Fitting a minibinder to a charged helix on a phosphate-binding protein

How does a small protein grip a surface that mixes positive charge with an exposed aromatic ring? Charged groups give up water when they pair, while a ring offers a nonpolar face to pack against. This is the problem posed by a helical site on a phosphate ABC transporter substrate-binding protein from Betaproteobacteria. All structures here are modelled, so every effect on binding is a prediction, not a measurement.

Target sequence: MNYIKAIAGLIAILAVTPSYALAEGYVVAHSSVRLGASDIKEVFVGNMQFAGSIKLVPVDNGAVQGDFLSKMLKMDPDRYANTWAKKSFREGLTPPPIKSGDAEVLDFVKRTPGAIGYVSRQAAGANVIVQY

Starting binder, 92 residues: SDALERLFEQQVAEVKKPADAIFDKLDDVAEKLEKALKEAEKLPDSKERRKRIKKLEKQLEETQKKDDREVQKGLRKLAKVKREYKRKLRKQ

Modelled complex:
């Protein structure tokens, strides 16, 4: 009797649960990259160019950049652009190139030592550093 | 072409040098404000704590706005130097 009520309650919760339409994001990197989740912001704002002996190659994903900036960097697009404008002005650093979407980011990350990017869907063979 | 390139590099440096001095001061102010904010966040919750954090956050935002304005000013000056360099290259 009690197990039937518990099962029915669980089914009702599952049947009524709101759709999780929230976009998930995945920070992905080439197998040569050794980074923690806390390093991701430093890489993408140009404060960290190396992980050990490996030169880091960050790339932006134009399809989901706004979501990444908001969730992982806590920056709006103008603040991010101004941060890179300052780095370019002062240090001659080049902002991450922008790939058009997940497929181009995954392709680049898999082939390029030191590459790090982000995607909206996890694909087989990519190293995930953090889900956000 | 070598003389023109050296002039360009000199003009770029003349834009960057005073701007970098300003950025060093703004970065120092921002660092001090961030440290003060971290210290204030350690305090027990109170009206005084909330007021101090709000004040520090406002000062940090104002510092960031000054930083952004200096970046845009520097970029406009560099763009002018680059346009003149390109114009002189086409006349060679």
């Amino acid at each position: 009797m009690n197990y039937i009520k518990a099962i029915a309650g669980l089914i009702a919760i599952l049947a009524v649960t709101p759709s999780y339409a929230l976009a998930e994001g995945y920070v992905v990197a080439h197998s040569s990259v050794r980074l923690g989740a806390s390093d991701i912001k430093e890489v993408f704002v140009g404060n960290m160019q190396f992980a050990g002996s490996i030169k880091l190659v960050p790339v932006d994903n134009g399809a989901v950049q706004g979501d990444f900036l908001s969730k992982m960097l806590k920056m709006d697009p103008d603040r991010y652009a101004n941060t890179w404008a300052k780095k370019s002005f002062r240090e001659g650093l080049t902002p991450p190139p922008i790939k058009s979407g997940d497929a181009e980011v995954l392709d680049f990350v898999k082939r390029t030592p030191g590459a790090i990017g982000y995607v909206s869907r996890q694909a087989a063979g990519a190293n995930v550093i953090v889900q956000y | 072409s070598d003389a023109l390139e050296r002039l360009f590099e000199q003009q770029v440096a003349e834009v960057k040098k005073p701007a970098d001095a300003i950025f060093d001061k703004l970065d120092d102010v921002a660092e001090k404000l961030e440290k003060a904010l971290k210290e204030a966040e350690k305090l027990p919750d109170s009206k005084e704590r909330r007021k101090r954090i709000k004040k520090l956050e406002k000062q940090l935002e104002e510092t960031q706005k000054k930083d952004d304005r200096e970046v845009q000013k520097g970029l406009r000056k560099l763009a002018k130097v680059k346009r003149e360099y390109k114009r002189k290259l086409r006349k060679q």

The target's site comprises Asp78, Arg79, Asn82, Ala85, Lys86, Phe89 and Arg90. The binder meets it with two helices, the first carrying its contact residues up to position 34 and the second those from 64 onward. All mutations are in the binder, and each mutant is built on and compared with the incumbent, the best design so far.

Take glutamate in place of Lys16, Asp20 and Asp67, and aspartate in place of Gln64. Lys16 hydrogen-bonds to the backbone of target Phe89, Asp20 and Asp67 form salt bridges with target Arg90 and Lys86 respectively, and Gln64 grazes target Arg79. Good idea or bad idea for binding?

Prediction: bad idea; binding drops. Glu67 pairs with both Lys86 and Arg90, but Glu16 and Glu20 lose steady contact, and binder Asp24 loses its bridge to Arg90. Extra negative charge alone seems insufficient.

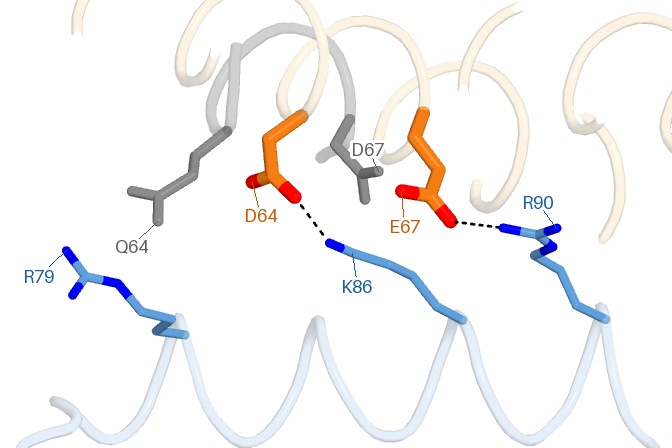
Glutamate for Asp67 and aspartate for Gln64 near Arg79, Lys86 and Arg90, with old side chains gray, new ones orange and target residues blue. Only one of the repeated predictions is pictured each time, with dashes for its possible hydrogen bonds; the text counts only contacts that most of the models share.

Asp68 pairs with target Arg79 and rests against target Asn82. Would lysine in its place make a stronger or a weaker candidate?

Prediction: stronger, it seems, and this becomes the incumbent. Lys68 keeps the Asn82 contact, binder Glu34 takes over Arg79, and binder Asp67 gains a hydrogen bond to Asn82. Reversing the charge may let neighboring acids find better partners.

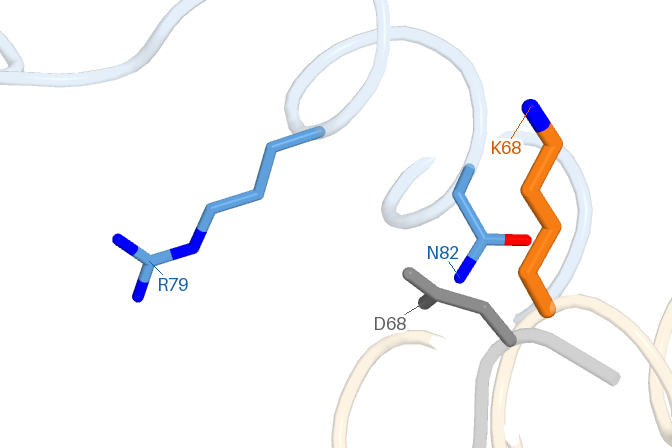
Lysine for Asp68, with target Arg79 and Asn82.

Consider tryptophan in place of Val15 and Gln64, isoleucine in place of Phe23, and aspartate in place of Val71. On the target, Val15 touches Phe89, Gln64 brushes Arg79, Phe23 lies across Lys86, Phe89 and Arg90, and Val71 meets Ala85 and Lys86. Does this mutant outperform the incumbent?

Prediction: no, it underperforms badly. The new side chains keep those neighbors, but binder Asp67 loses its hydrogen bond to Asn82. Burying a charge at 71 or removing the ring at 23 could be costly; neither is isolated.

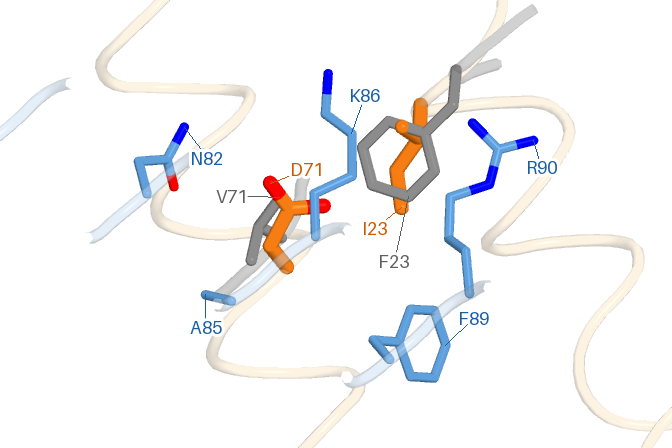
Isoleucine for Phe23 and aspartate for Val71, with target Asn82, Ala85, Lys86, Phe89 and Arg90.

Put alanine in place of Val15, glutamate in place of Asp24 and Leu78, and glutamine in place of Glu34. Val15 and Leu78 flank target Phe89, while Asp24 and Glu34 pair with target Arg90 and Arg79. How does this stack up against the incumbent?

Prediction: behind it. Ala15 and Gln34 lose contact, Glu24 only skims Arg90, and Glu78 sets a charge against the ring. Any of these could contribute.

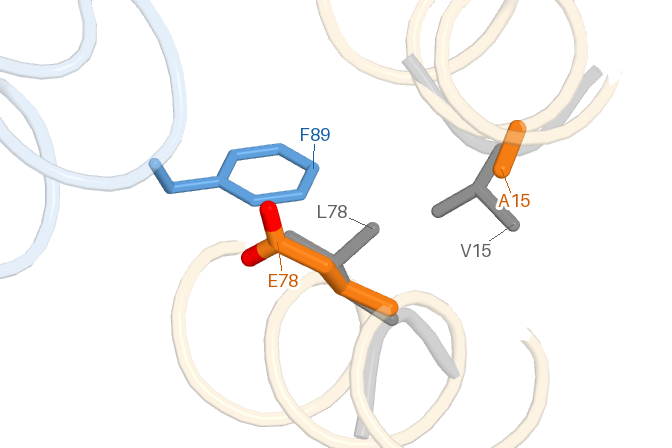
Glutamate for Leu78 and alanine for Val15, with target Phe89.

Try arginine in place of Lys16, asparagine in place of Asp20, tyrosine in place of Phe23, and phenylalanine in place of Leu75. Asp20 pairs with target Arg90, and the others all touch target Phe89. Good idea or bad?

Prediction: bad idea; affinity falls sharply. Yet Arg16 and Tyr23 preserve the old contacts, Asn20 hydrogen-bonds to Arg90, and Phe75 also reaches target Ala85 and Ser88. Although binder Lys68 leaves Asn82, the contacts do not explain so large a drop.

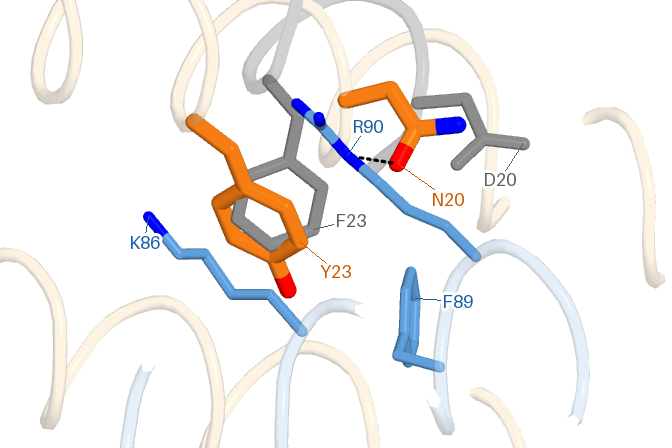
Tyrosine for Phe23 and asparagine for Asp20, with target Lys86, Phe89 and Arg90.

Would asparagine alone in place of Asp20, which packs and pairs with target Arg90, be stronger or weaker?

Prediction: neither; it seems equivalent, and the incumbent stays. A hydrogen bond replaces the salt bridge, so this charge appears dispensable. The previous mutant's drop therefore probably involves its other mutations.

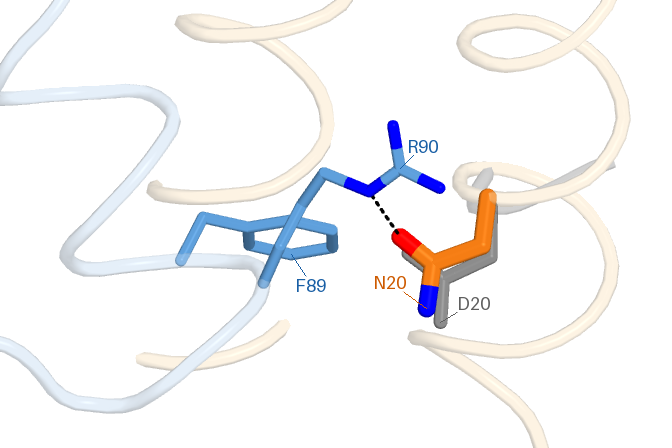
Asparagine for Asp20, with target Phe89 and Arg90.

Now put isoleucine in place of Ala30, aspartate in place of Glu34, leucine in place of Gln64, and alanine in place of Gly74. Ala30 has no steady partner, Glu34 pairs with target Arg79, Gln64 brushes it, and Gly74 grazes target Phe89. Does this outperform the incumbent?

Prediction: yes, and all four mutations carry forward. Asp34 keeps the bridge, Leu64 lies against Arg79, Ile30 just reaches it, and Ala74 meets Phe89. Binder Lys68 also gains contact with target Asp78. Fuller nonpolar packing plausibly helps, as may alanine's preference for helices, but the credit cannot be divided.

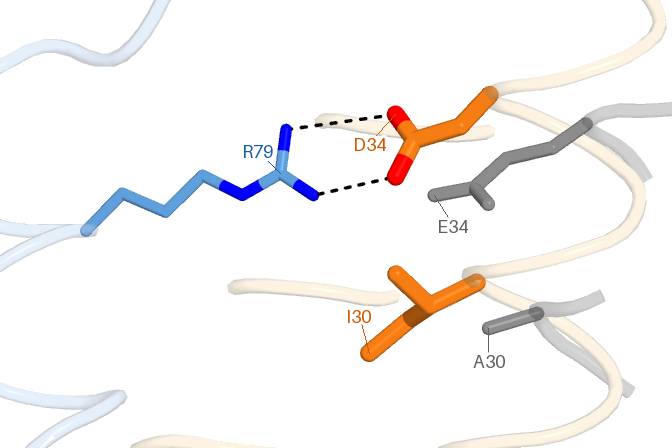
Aspartate for Glu34 and isoleucine for Ala30, with target Arg79.

Take methionine in place of Phe23, tryptophan in place of Ile30, histidine in place of Asp67, and aspartate in place of Ala74. Phe23 and Ala74 touch target Phe89, Ile30 skims target Arg79, and Asp67 engages target Asn82 and Lys86. How does this compare?

Prediction: far behind, with no reliable bound arrangement. Losing a ring and an acid while placing charge beside Phe89 could all matter.

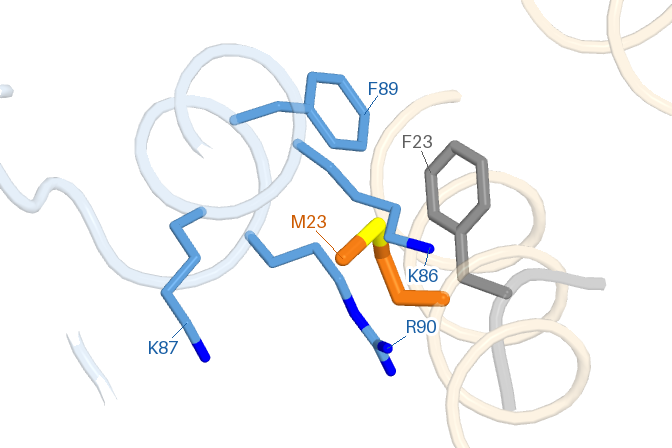
Methionine for Phe23, overlaid on the earlier design's pose, with target Lys86, Lys87, Phe89 and Arg90.

Lys16 leans on target Phe89 and hydrogen-bonds to its backbone. Is aspartate in its place a good idea or a bad one?

Prediction: bad idea; binding drops steeply. Asp16 still touches Phe89, but the hydrogen bond disappears and packing loosens elsewhere. A short carboxylate cannot donate to a backbone carbonyl, which is the likely trouble.

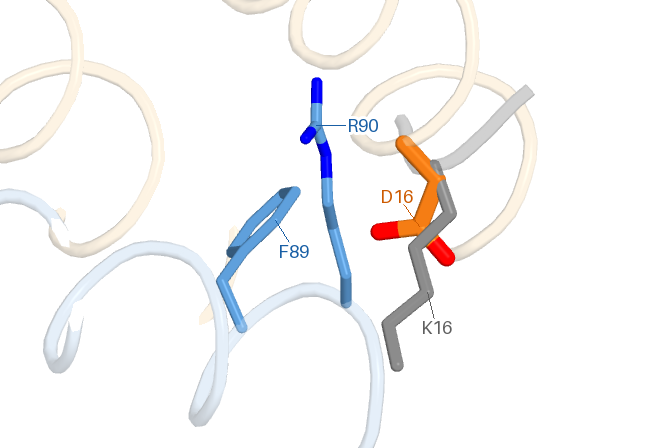
Aspartate for Lys16, with target Phe89 and Arg90.

Would leucine in place of Lys16, with those same Phe89 contacts at stake, be stronger or weaker?

Prediction: much weaker, it seems, and no dependable pose emerges. Nonpolar bulk apparently cannot replace lysine's long reach and charged, hydrogen-donating tip.

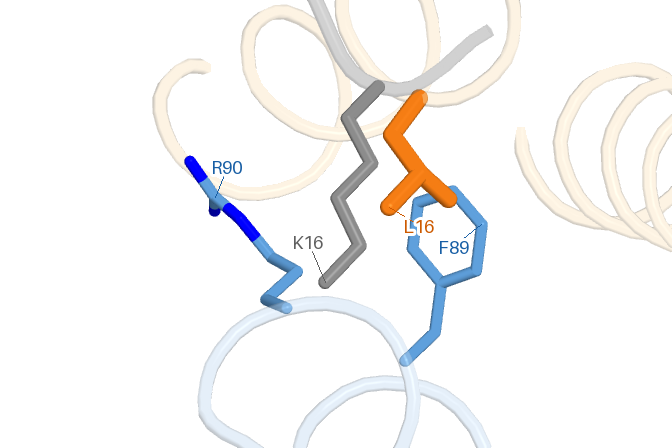
Leucine for Lys16, overlaid on the earlier design's pose, with target Phe89 and Arg90.

Asp20 holds target Arg90 through packing, a salt bridge and a backbone hydrogen bond. Does leucine in its place outperform the incumbent?

Prediction: no, it falls far short. The binder shifts, Leu20 has no steady partner, and binder Asp27 loses Arg90. Since asparagine was tolerated, this position seems to need a short polar side chain.

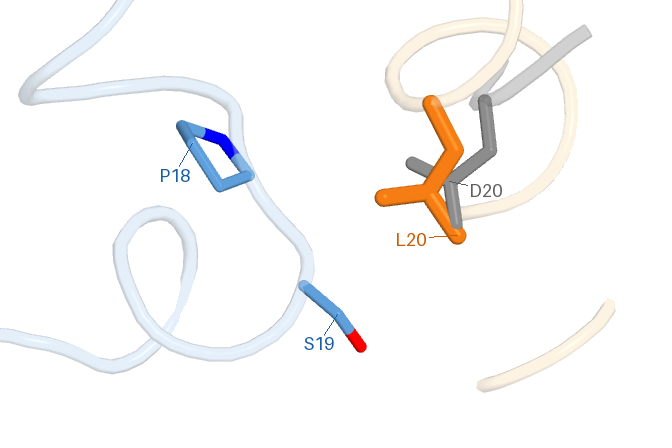
Leucine for Asp20, with the old binder overlaid on the new pose and target Pro18 and Ser19 drawn.

Leu64 rests against target Arg79. How does glutamate in its place stack up?

Prediction: behind the incumbent. Glu64 forms a salt bridge with Arg79, but binder Lys68 loses target Asp78, and binder Asp67 no longer packs against Lys86. The new pair apparently does not repay those losses.

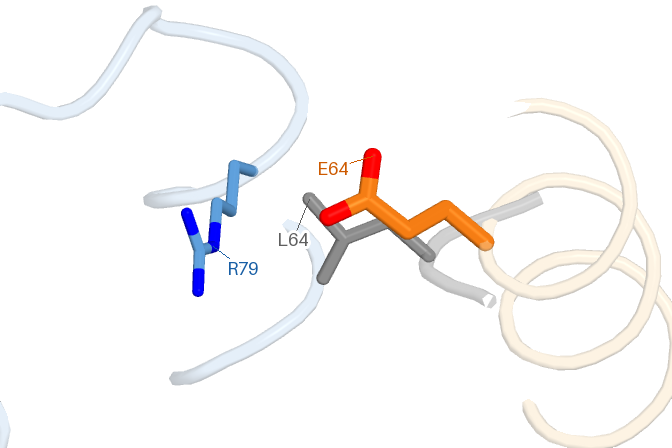
Glutamate for Leu64, with target Arg79.

Ile30 only grazes target Arg79. Glutamate in its place: good idea or bad?

Prediction: bad idea; affinity declines. Glu30 forms no salt bridge, and binder Asp67 loses its hydrogen bond to Asn82 as nearby contacts rearrange. Another acid may disturb an already acidic patch of the binder.

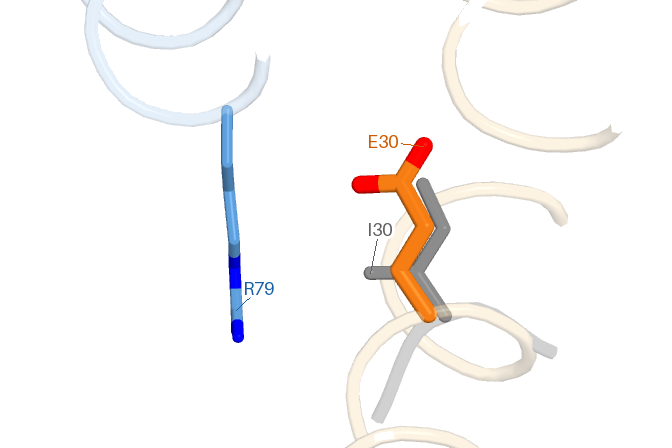
Glutamate for Ile30 near target Arg79, with the old binder overlaid on the new pose.

Asp24 pairs with target Arg90. Would tyrosine in its place be stronger or weaker?

Prediction: far weaker, it seems, without a trustworthy pose. Rings can stack on arginine, but this position probably needs a compact acid; the longer glutamate also lost the bridge in an earlier mutant.

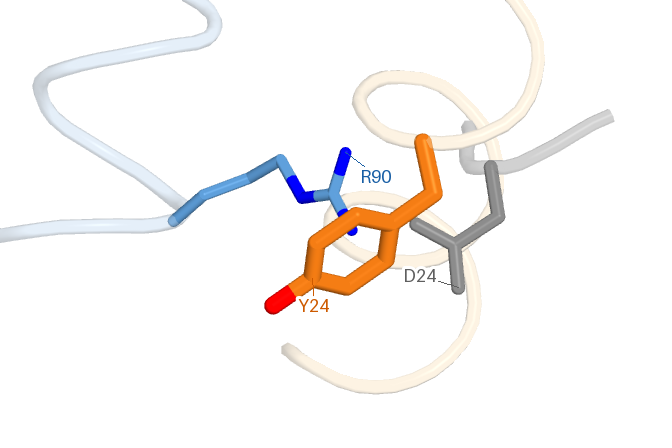
Tyrosine for Asp24, overlaid on the earlier design's pose, with target Arg90.

Asp67 hydrogen-bonds to target Asn82 and pairs with target Lys86. Does serine in its place outperform the incumbent?

Prediction: no, it underperforms by a wide margin. Ser67 keeps Asn82 but loses Lys86, and binder Lys16 loses its hydrogen bond to Phe89. The salt bridge likely steadies the wider interface.

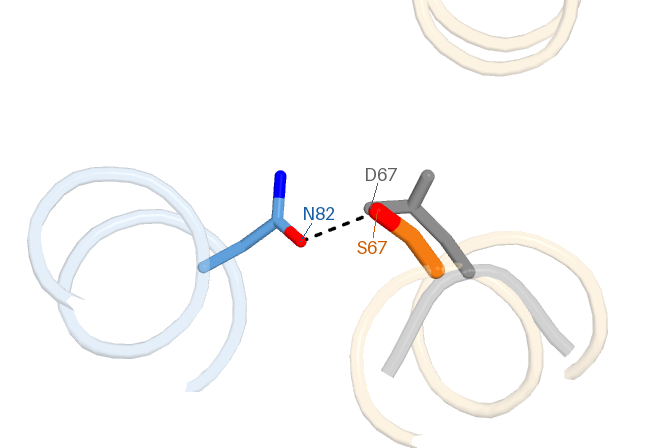
Serine for Asp67 near target Asn82, with the old binder overlaid on the new pose.

Put phenylalanine in place of Asp24, asparagine in place of Asp34, lysine in place of Asp67, and leucine in place of Ala74. These currently meet target Arg90, Arg79, Lys86 and Phe89, respectively. How does this mutant compare?

Prediction: far behind, with no convincing placement on the target. Stripping away acids and setting lysine opposite Lys86 probably undoes the charge match.

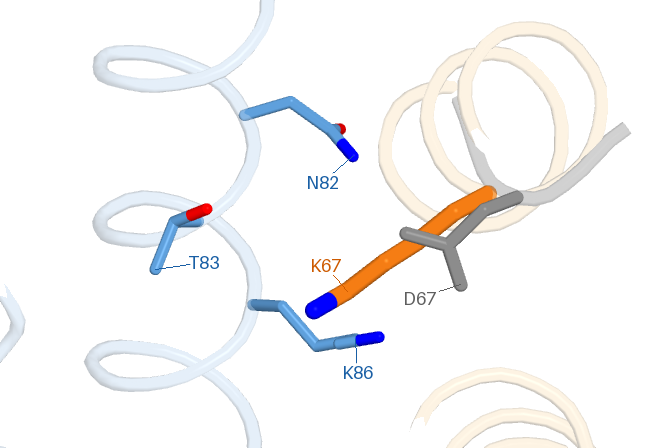
Lysine for Asp67, overlaid on the earlier design's pose, with target Asn82, Thr83 and Lys86.

The best design carries Ile30, Asp34, Leu64, Lys68 and Ala74. It is predicted to bind far better than the start, with a confidently modelled interface.

Final sequence: SDALERLFEQQVAEVKKPADAIFDKLDDVIEKLDKALKEAEKLPDSKERRKRIKKLEKQLEETLKKDKREVQKALRKLAKVKREYKRKLRKQ

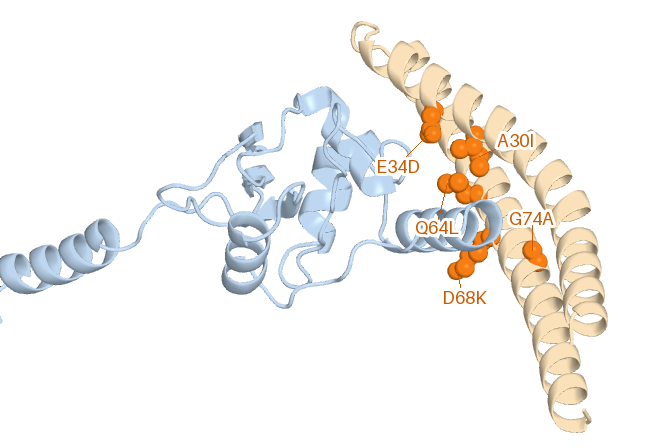
The final complex, with the target pale blue, the binder pale orange and side chains that differ from the start as orange spheres.

What does this target want? The predictions favor a nonpolar cradle for its Phe89, here binder Val15, Ala19, Phe23, Ala74, Leu75 and Leu78, with Val71 alongside, though these were never varied singly. They favor binder Lys16 reaching the Phe89 backbone, short acids at 24, 27 and 67 facing target Arg90 and Lys86, and aspartate or asparagine at 20. Around target Arg79 they favor an acid at binder position 34, nonpolar residues at 30 and 64, and lysine at 68, which pairs with target Asp78. They argue against aspartate or leucine at 16, leucine at 20, a ring at 24, losing the charge at 67, and adding acids merely because an arginine is near.